# Side-chain replacements at the interface of a nanobody and a glyoxalase-family protein

The starting design was a 120-residue nanobody modelled against a glyoxalase/bleomycin resistance protein/dioxygenase from Thermomonosporaceae. All structures and binding effects described here, however plausible, were computed and not measured.

Target sequence: MTSEIRRTFYPLIATADPDRSMEWLEKAFGFVPREVYRDDSGKIVHAEMGYDTGLFMFGSGVKAKAAVYVAIDDPDAHHDRAKAAGAEIFRELADTDYGSRDYAARDLDGNEWYFGTYRP

Starting design: QVQLQESGGGSVQAGGSLRLSCVASGSGLNIHNMDWYRQAPGKQRELVAGITSSGVTVYGDFVKGRFTISRDNAKNTVYLQMDSLKPEDTAVYYCAALLARGSDYTKTYWGHGTQVTVSS

The predicted pose of the binder on its target:
């Protein structure tokens, strides 16, 4: 089955060190590198990571901390891995009134990631 | 259908070693993370170790350098070398893989578990 997924919104994620951020985000949250462009010195000038149909980019010079909701199927395992990777869990894993099982964590740069089983 | 099959469990004396293996089988697998969890009777499941497709590892705090996770991407296989085993390591060990099949959403698949028993 072939489907074209066309995206319009792309979060810009603050990072002090895109190489370190990409490694940690894969380790902690299971995000996968999609595009990485480097200059002649090997410095990342553009990078993208994905999860399912979602895609985000690292923004050069972006200071604002992002807040992103990510739909996932197994929040318990996802939470346990994030915790072991050293993520700051700022919202404890729990069932919500609206039928989602959620938790939330901060990454190394203070961006907020909300994980849950609810799919809009 | 996706299947995860653990092997290598058994009984050992304290201080001994075991090597666990887990093979993921199925068509169209796009495997991101492969992890080991454990659960003892009356206790919550806990992450032992995890490894990304690029080889980045995470370990539970209790491991303290005694276990080593590794992965053979060509065989869709993850290994857990368990050294300096203690009676507290007695548990059922579960393989878990974060993967997508074809156009399906990424989800966590679980094996049936393999028993590890460490005698004092």
């Amino acid at each position: 089955m072939t489907s074209e997924i066309r995206r319009t919104f792309y979060p810009l994620i603050a990072t002090a060190d895109p190489d370190r951020s990409m490694e940690w985000l894969e380790k902690a949250f299971g995000f996968v590198p999609r595009e990485v462009y480097r200059d002649d010195s090997g410095k990342i000038v553009h990078a993208e990571m994905g999860y399912d149909t979602g895609l985000f980019m690292f923004g050069s010079g972006v200071k604002a901390k992002a807040a992103v909701y990510v739909a996932i199927d197994d929040p318990d395992a996802h939470h346990d891995r994030a915790k072991a990777a050293g993520a700051e869990i700022f919202r404890e894993l729990a069932d919500t009134d609206y039928g989602s099982r959620d938790y939330a964590a901060r990454d190394l740069d203070g961006n907020e990631w909300y994980f849950g089983t609810y799919r809009p | 259908q996706v299947q995860l099959q653990e092997s290598g469990g058994g009984s050992v004396q304290a201080g001994g070693s075991l090597r666990l293996s887990c093979v993921a089988s199925g068509s169209g697998l796009n495997i991101h993370n492969m992890d080991w969890y454990r659960q003892a009777p009356g206790k919550q499941r806990e992450l032992v170790a995890g490894i990304t497709s690029s080889g980045v590892t995470v370990y539970g705090d209790f491991v303290k350098g005694r276990f080593t996770i590794s992965r053979d991407n060509a065989k869709n296989t993850v290994y857990l070398q368990m050294d300096s085993l203690k009676p507290e390591d007695t548990a059922v060990y579960y393989c878990a893989a974060l993967l997508a099949r074809g156009s399906d959403y990424t989800k966590t698949y679980w094996g049936h578990g393999t028993q590890v028993t460490v005698s004092s």

Numbering runs sequentially along each chain, without an antibody scheme. The nanobody's CDR2 lay over the target helix bearing Glu23, Glu26 and Lys27, with binder Val58 reaching target Ala84 and Ala85. In CDR1, His32 rested on target Val32, and Asp35 formed a salt bridge with target Arg81. Framework Tyr37 met target Ala77, while CDR3 lay against the target loops around Asp52 and Asp74. Each trial was compared with the best design up to that point, called the parent sequence.

## CDR2 and the CDR3 loop contacts

Arginine in place of Ser54 (CDR2), with glutamate in place of Ser103 (CDR3), yielded a binder predicted to be equivalent to the parent sequence. Ser54's hydrogen bond to target Glu26 disappeared, and both new side chains only grazed the target. Gains elsewhere, including a salt bridge from framework Arg45 to target Asp74, may have offset the losses.

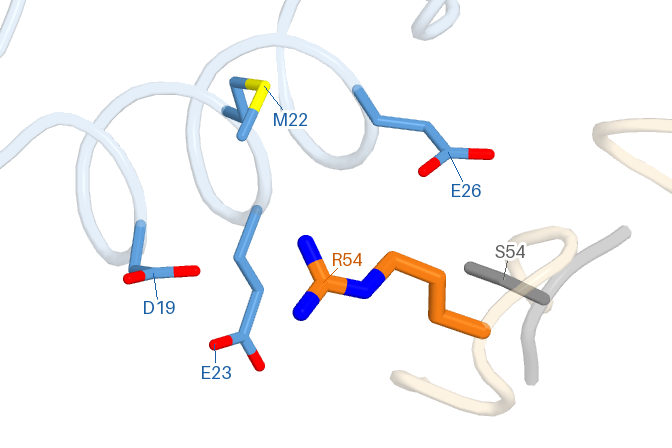
Arginine in place of Ser54 near target Met22, Glu23 and Glu26, with the old side chain gray, the new one orange and target residues blue. Dashes in these pictures mark polar contacts in a single prediction; only those that persist from model to model count as bonds in the text.

With asparagine in place of Thr106 and lysine in place of Thr108, both in CDR3, predicted affinity was far lower. Thr106 had hydrogen-bonded to target Asp52 and lain against Tyr51, while Thr108 had touched target Asp74. No reliable complex emerged, and neither replacement could be blamed individually.

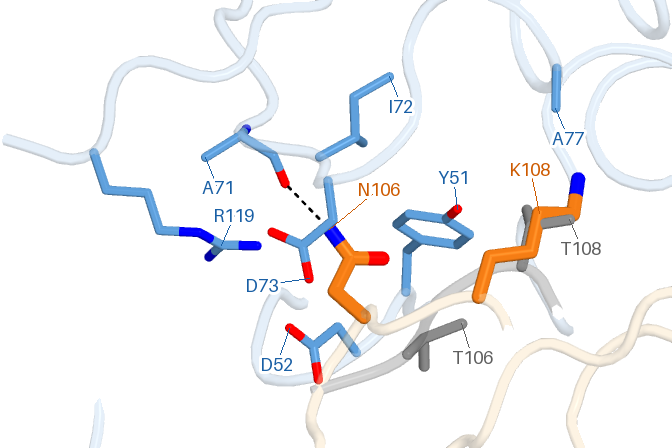
Asparagine in place of Thr106 and lysine in place of Thr108, with target Tyr51, Asp52 and Asp73.

Aspartate in place of Thr52 (CDR2) was judged a severely impaired binder in the prediction. The threonine had rested on target Glu26, so the new carboxylate was probably repelled, although the variant's position was too uncertain to confirm this.

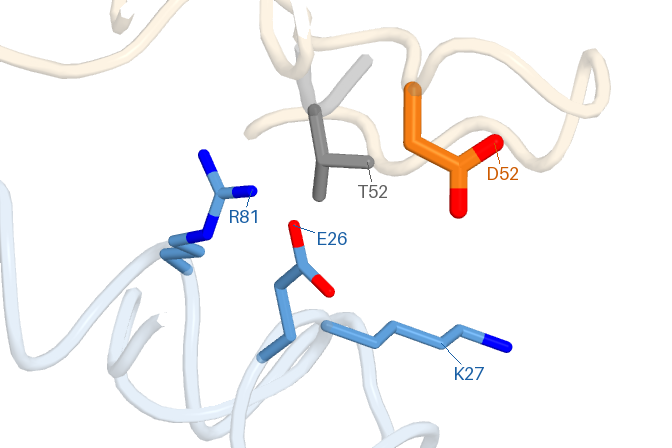
Aspartate in place of Thr52, with target Glu26, Lys27 and Arg81.

Lysine in place of Val56 (CDR2), with asparagine in place of Tyr105 (CDR3), yielded a much looser predicted binder. The valine had contacted target Glu23 and Lys27, and the tyrosine target Asp52 and Arg119. No dependable arrangement was found; repulsion from Lys27 or loss of the aromatic ring could have been responsible.

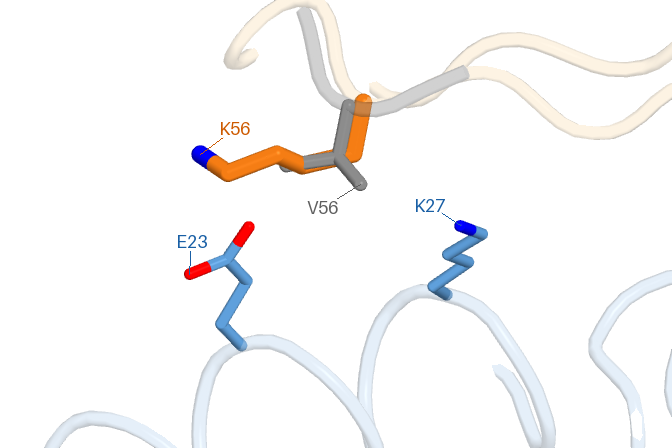
Lysine in place of Val56, with target Glu23 and Lys27.

With asparagine in place of Val56, predicted affinity was higher. Unlike valine, the amide could donate a hydrogen bond to target Glu23, which plausibly explained the gain. Binder His32 and Asn33 also gained hydrogen bonds to target Glu26, and framework Leu47 to target Asp80, while binder Lys107, Thr108 and Trp110 lost contacts with target Asp73 and Asp74. This variant became the parent sequence.

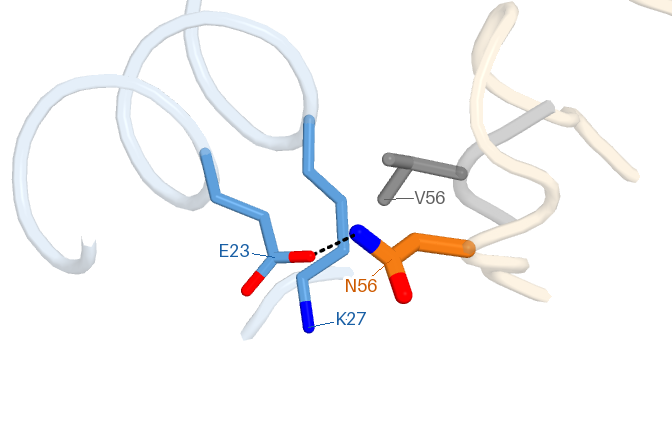
Asparagine in place of Val56, with target Glu23 and Lys27.

## The Arg81 surface and its surroundings

Leucine in place of Gly50 (CDR2) was computed to be an impaired binder. It pressed against target Arg81, which glycine had scarcely reached, but binder Asn33 lost that contact and the CDR1 hydrogen bonds to target Glu26 disappeared. The added bulk apparently displaced useful neighbours.

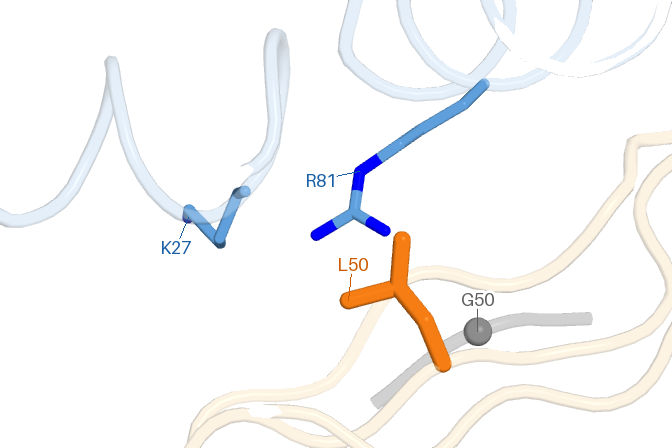
Leucine in place of Gly50, with target Lys27 and Arg81.

Asparagine in place of Gly102 (CDR3) yielded a binder predicted to match the parent sequence. Glycine had only brushed target Arg34, and asparagine found no lasting partner, so little was exchanged.

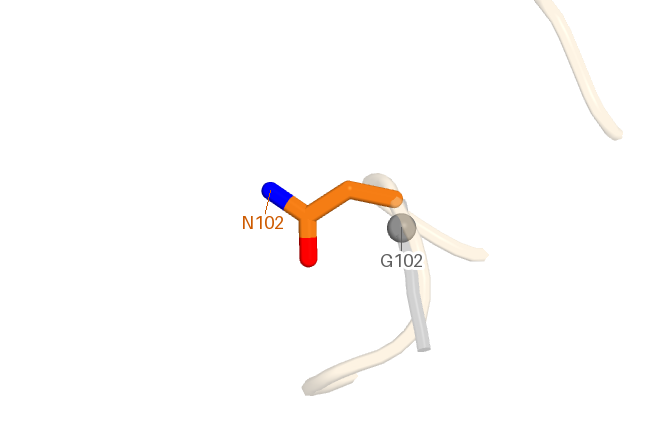
Asparagine in place of Gly102, with no target residue close enough to draw.

With arginine in place of His32 (CDR1), glycine in place of Asp104 and leucine in place of Thr106 (both CDR3), predicted affinity was lower. Arginine stayed on target Val32 but lost the hydrogen bond to Glu26, and glycine lost a backbone bond to target Arg7. Leucine lay against target Tyr51 and Asp52 without threonine's hydrogen bonds. Any of these polar losses could have contributed.

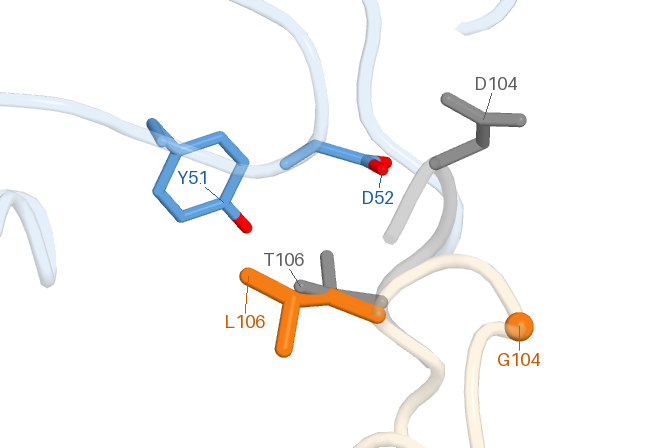
Leucine in place of Thr106 and glycine in place of Asp104, with target Tyr51 and Asp52 and the old binder laid onto the new pose.

The CDR2 variant with proline in place of Gly50 and glycine in place of Ser53 was predicted to be severely impaired, and could not be placed reliably. The original residues had only skimmed target Arg81 and Glu26, respectively, so an altered backbone seemed a likelier cause than lost contacts.

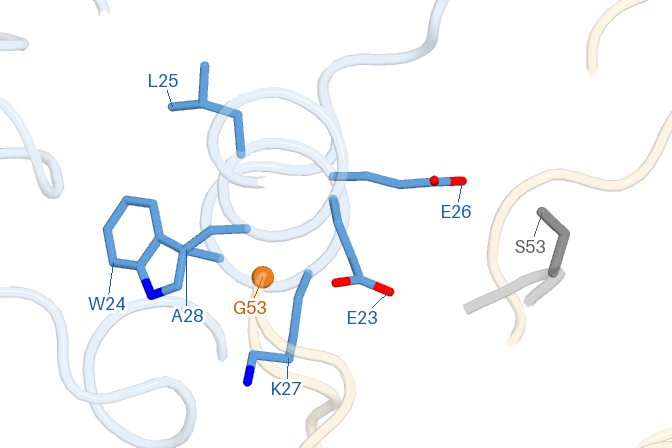
Glycine in place of Ser53 near target Glu23, Glu26 and Lys27, with the variant laid onto the earlier design's pose.

Proline in place of Tyr59 (CDR2) yielded a binder of about the same predicted strength. Both residues lay at the fringe of target Ala84. Binder Leu47's hydrogen bond to target Asp80 and Thr52's contact with target Glu26 lapsed at no evident cost.

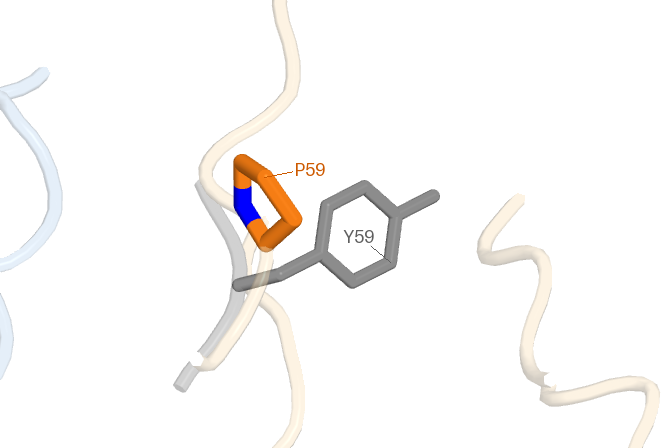
Proline in place of Tyr59, with no target residue close enough to draw.

With phenylalanine in place of Ile51 and asparagine in place of Ser54 (CDR2), plus isoleucine in place of Leu98 (CDR3), predicted affinity was far lower. Only Leu98 had made substantial contact, with target Gly30 and Val32. Altered branching there or crowding at position 51 might have been responsible, but no trustworthy structure was obtained.

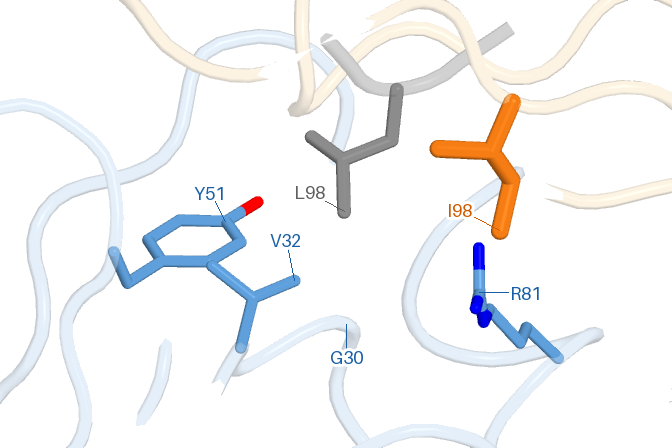
Isoleucine in place of Leu98, with target Gly30, Val32, Tyr51 and Arg81.

Threonine in place of Val58 (CDR2) was computed to be a greatly impaired binder, with no well-defined complex. Valine had nestled among target Lys27, Ala84 and Ala85. Because threonine is nearly the same shape, the likely penalty was placing a hydroxyl against nonpolar surface.

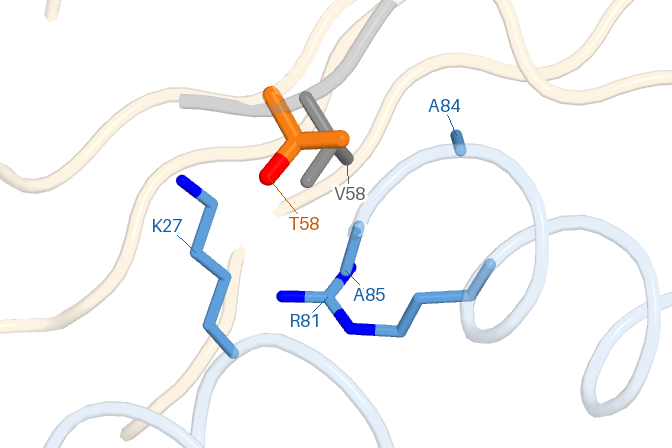
Threonine in place of Val58, with target Lys27, Arg81, Ala84 and Ala85.

## The CDR3 tip and the Glu23 and Glu26 helix

Arginine in place of Ser54 (CDR2), with asparagine in place of Leu99 and glutamate in place of Ser103 (CDR3), yielded a tighter predicted binder, which became the parent sequence. Position 54 remained marginal to target Glu23 and position 99 had no persistent contact, but Glu103 gained a backbone hydrogen bond to target Arg34. The replacements at 54 and 103 had been neutral together on the starting design, so the gain could have reflected Asn99 or the changed background.

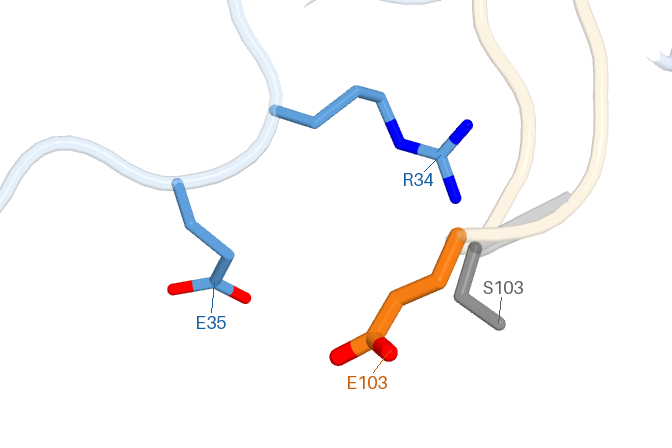
Glutamate in place of Ser103, with target Arg34 and Glu35.

With leucine in place of Asn56 (CDR2), predicted affinity was lower. Leucine still touched target Glu23 but could not hydrogen-bond to it, and binder Glu103 lost its bond to target Arg34. Together with the valine comparison, this suggested that position 56 benefited from a neutral hydrogen-bond donor.

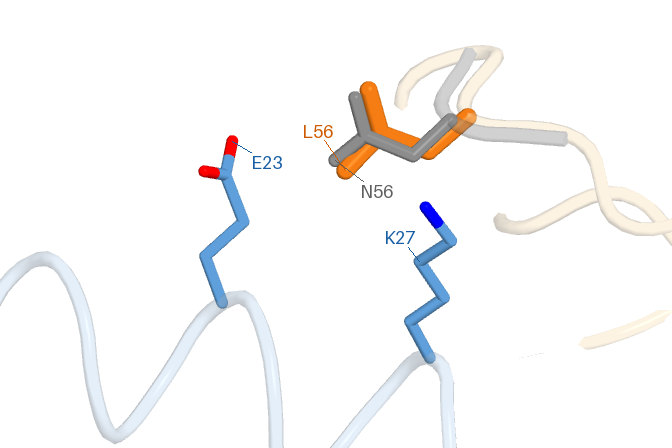
Leucine in place of Asn56, with target Glu23 and Lys27.

The variant with arginine in place of Ser53 (CDR2) and asparagine in place of Gly102 (CDR3) was predicted to be an improved binder and was carried forward. Arginine, like serine, only grazed target Glu26, though its charge may have suited that acidic helix. Asn102 now hydrogen-bonded to target Thr2, and binder Asp104 gained a salt bridge with target Arg34. Asn102 alone had been neutral earlier, and the credit could not be divided.

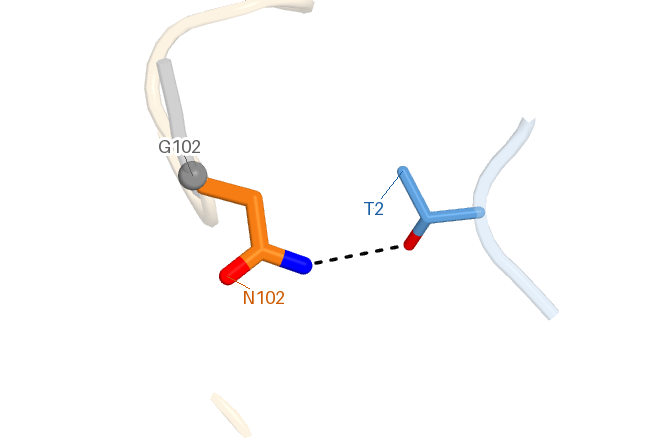
Asparagine in place of Gly102, with target Thr2.

Aspartate in place of His32 (CDR1) yielded a much looser predicted binder. Contact with target Val32 survived, but the hydrogen bond to target Glu26 gave way to closely opposed negative charges, the probable cause. Binder Asp104 also lost its bonds to target Arg7 and Arg34, and a new salt bridge from binder Arg54 to Glu26 did not compensate.

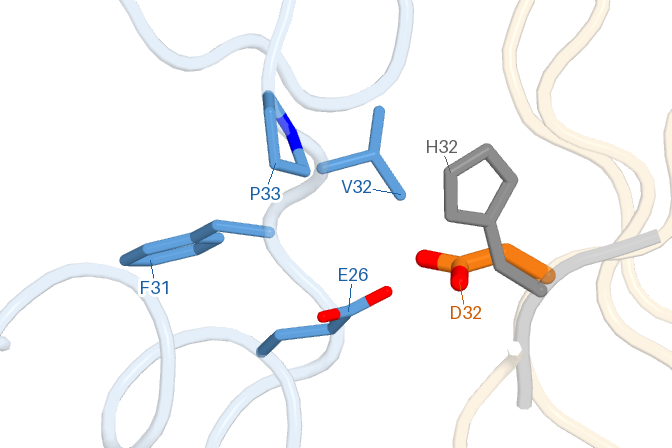
Aspartate in place of His32, with target Glu26 and Val32.

With glutamine in place of Arg101 and glutamate in place of Asp104, both in CDR3, predicted affinity was higher, and this became the parent sequence. Glutamine gave up arginine's faint contact with target Thr2, while glutamate kept the backbone bond to target Arg7 but not the salt bridge with Arg34. The contacts did not explain the gain.

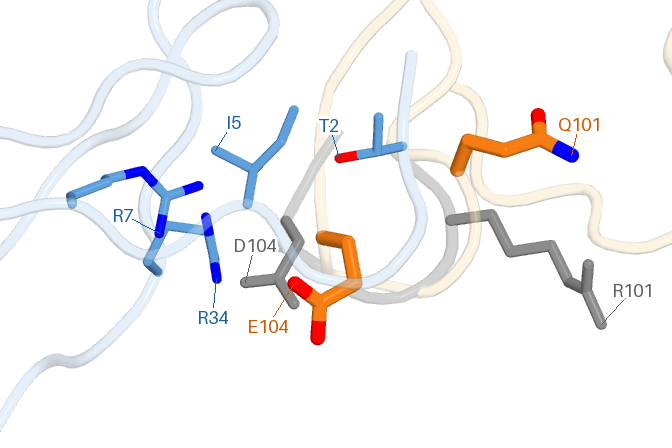
Glutamine in place of Arg101 and glutamate in place of Asp104, with target Thr2, Arg7 and Arg34.

Proline in place of Leu98 (CDR3) was computed to be a severely impaired binder. Leucine had covered target Gly30, whereas proline barely reached target Tyr51. Binder Asn99 took up contact with Gly30, but hydrogen bonds from binder His32 to target Glu26 and between the backbones of binder Thr106 and target Asp52 were lost, suggesting a distorted loop.

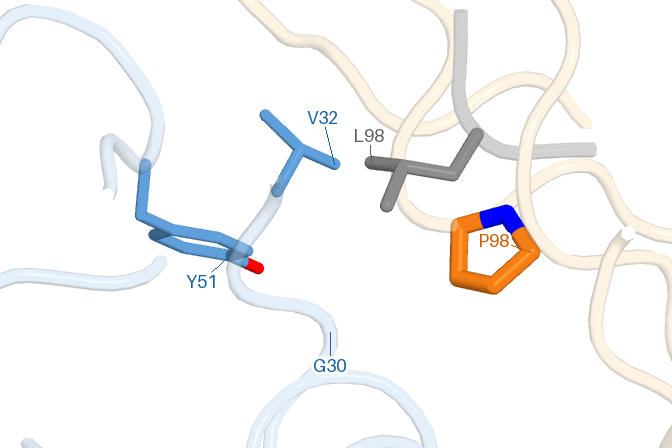
Proline in place of Leu98, with target Gly30, Val32 and Tyr51.

Glutamate in place of Gly50, with tryptophan in place of Tyr59, both in CDR2, yielded a far looser predicted binder that could not be positioned reliably. The original residues had only bordered target Arg81 and Ala84, respectively. Every variant that enlarged position 50 fared worse, consistent with limited room, although the tryptophan could also have contributed.

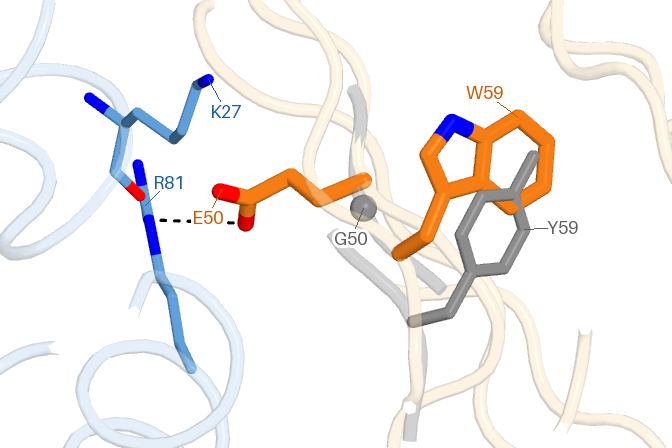
Glutamate in place of Gly50 and tryptophan in place of Tyr59, with target Lys27 and Arg81.

## The complete interface

The best design carried Arg53, Arg54, Asn56, Asn99, Gln101, Asn102, Glu103 and Glu104. It had a confidently modelled interface and was predicted to bind far better than the starting design.

Final design: QVQLQESGGGSVQAGGSLRLSCVASGSGLNIHNMDWYRQAPGKQRELVAGITRRGNTVYGDFVKGRFTISRDNAKNTVYLQMDSLKPEDTAVYYCAALNAQNEEYTKTYWGHGTQVTVSS

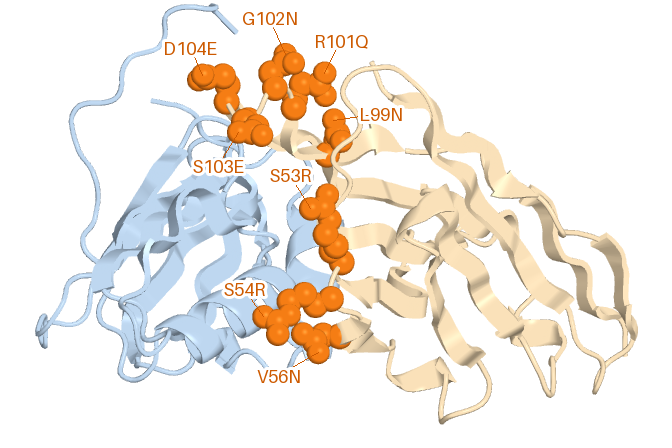
The whole final complex, with the target pale blue, the binder pale orange and side chains that differ from the start as orange spheres.

The predictions favored neutral hydrogen-bond donors facing the target's acidic helix, with binder Asn56 against Glu23 and His32 against Glu26. They also favored nonpolar side chains at binder Val58, beside target Ala84 and Ala85, and Leu98, over target Gly30, together with glycine at binder position 50. Binder Asp35 paired with target Arg81, Tyr37 met target Ala77, and Tyr105 and Thr106 held the target's Asp52 loop, although none of these was tested alone. The periphery, including binder positions 54, 59 and 101 to 104, accepted more variation. The replacements to avoid, on these predictions, were acidic residues at 32 or 52, bulk at 50, a hydrophobic residue at 56, a hydroxyl at 58 and proline at 98.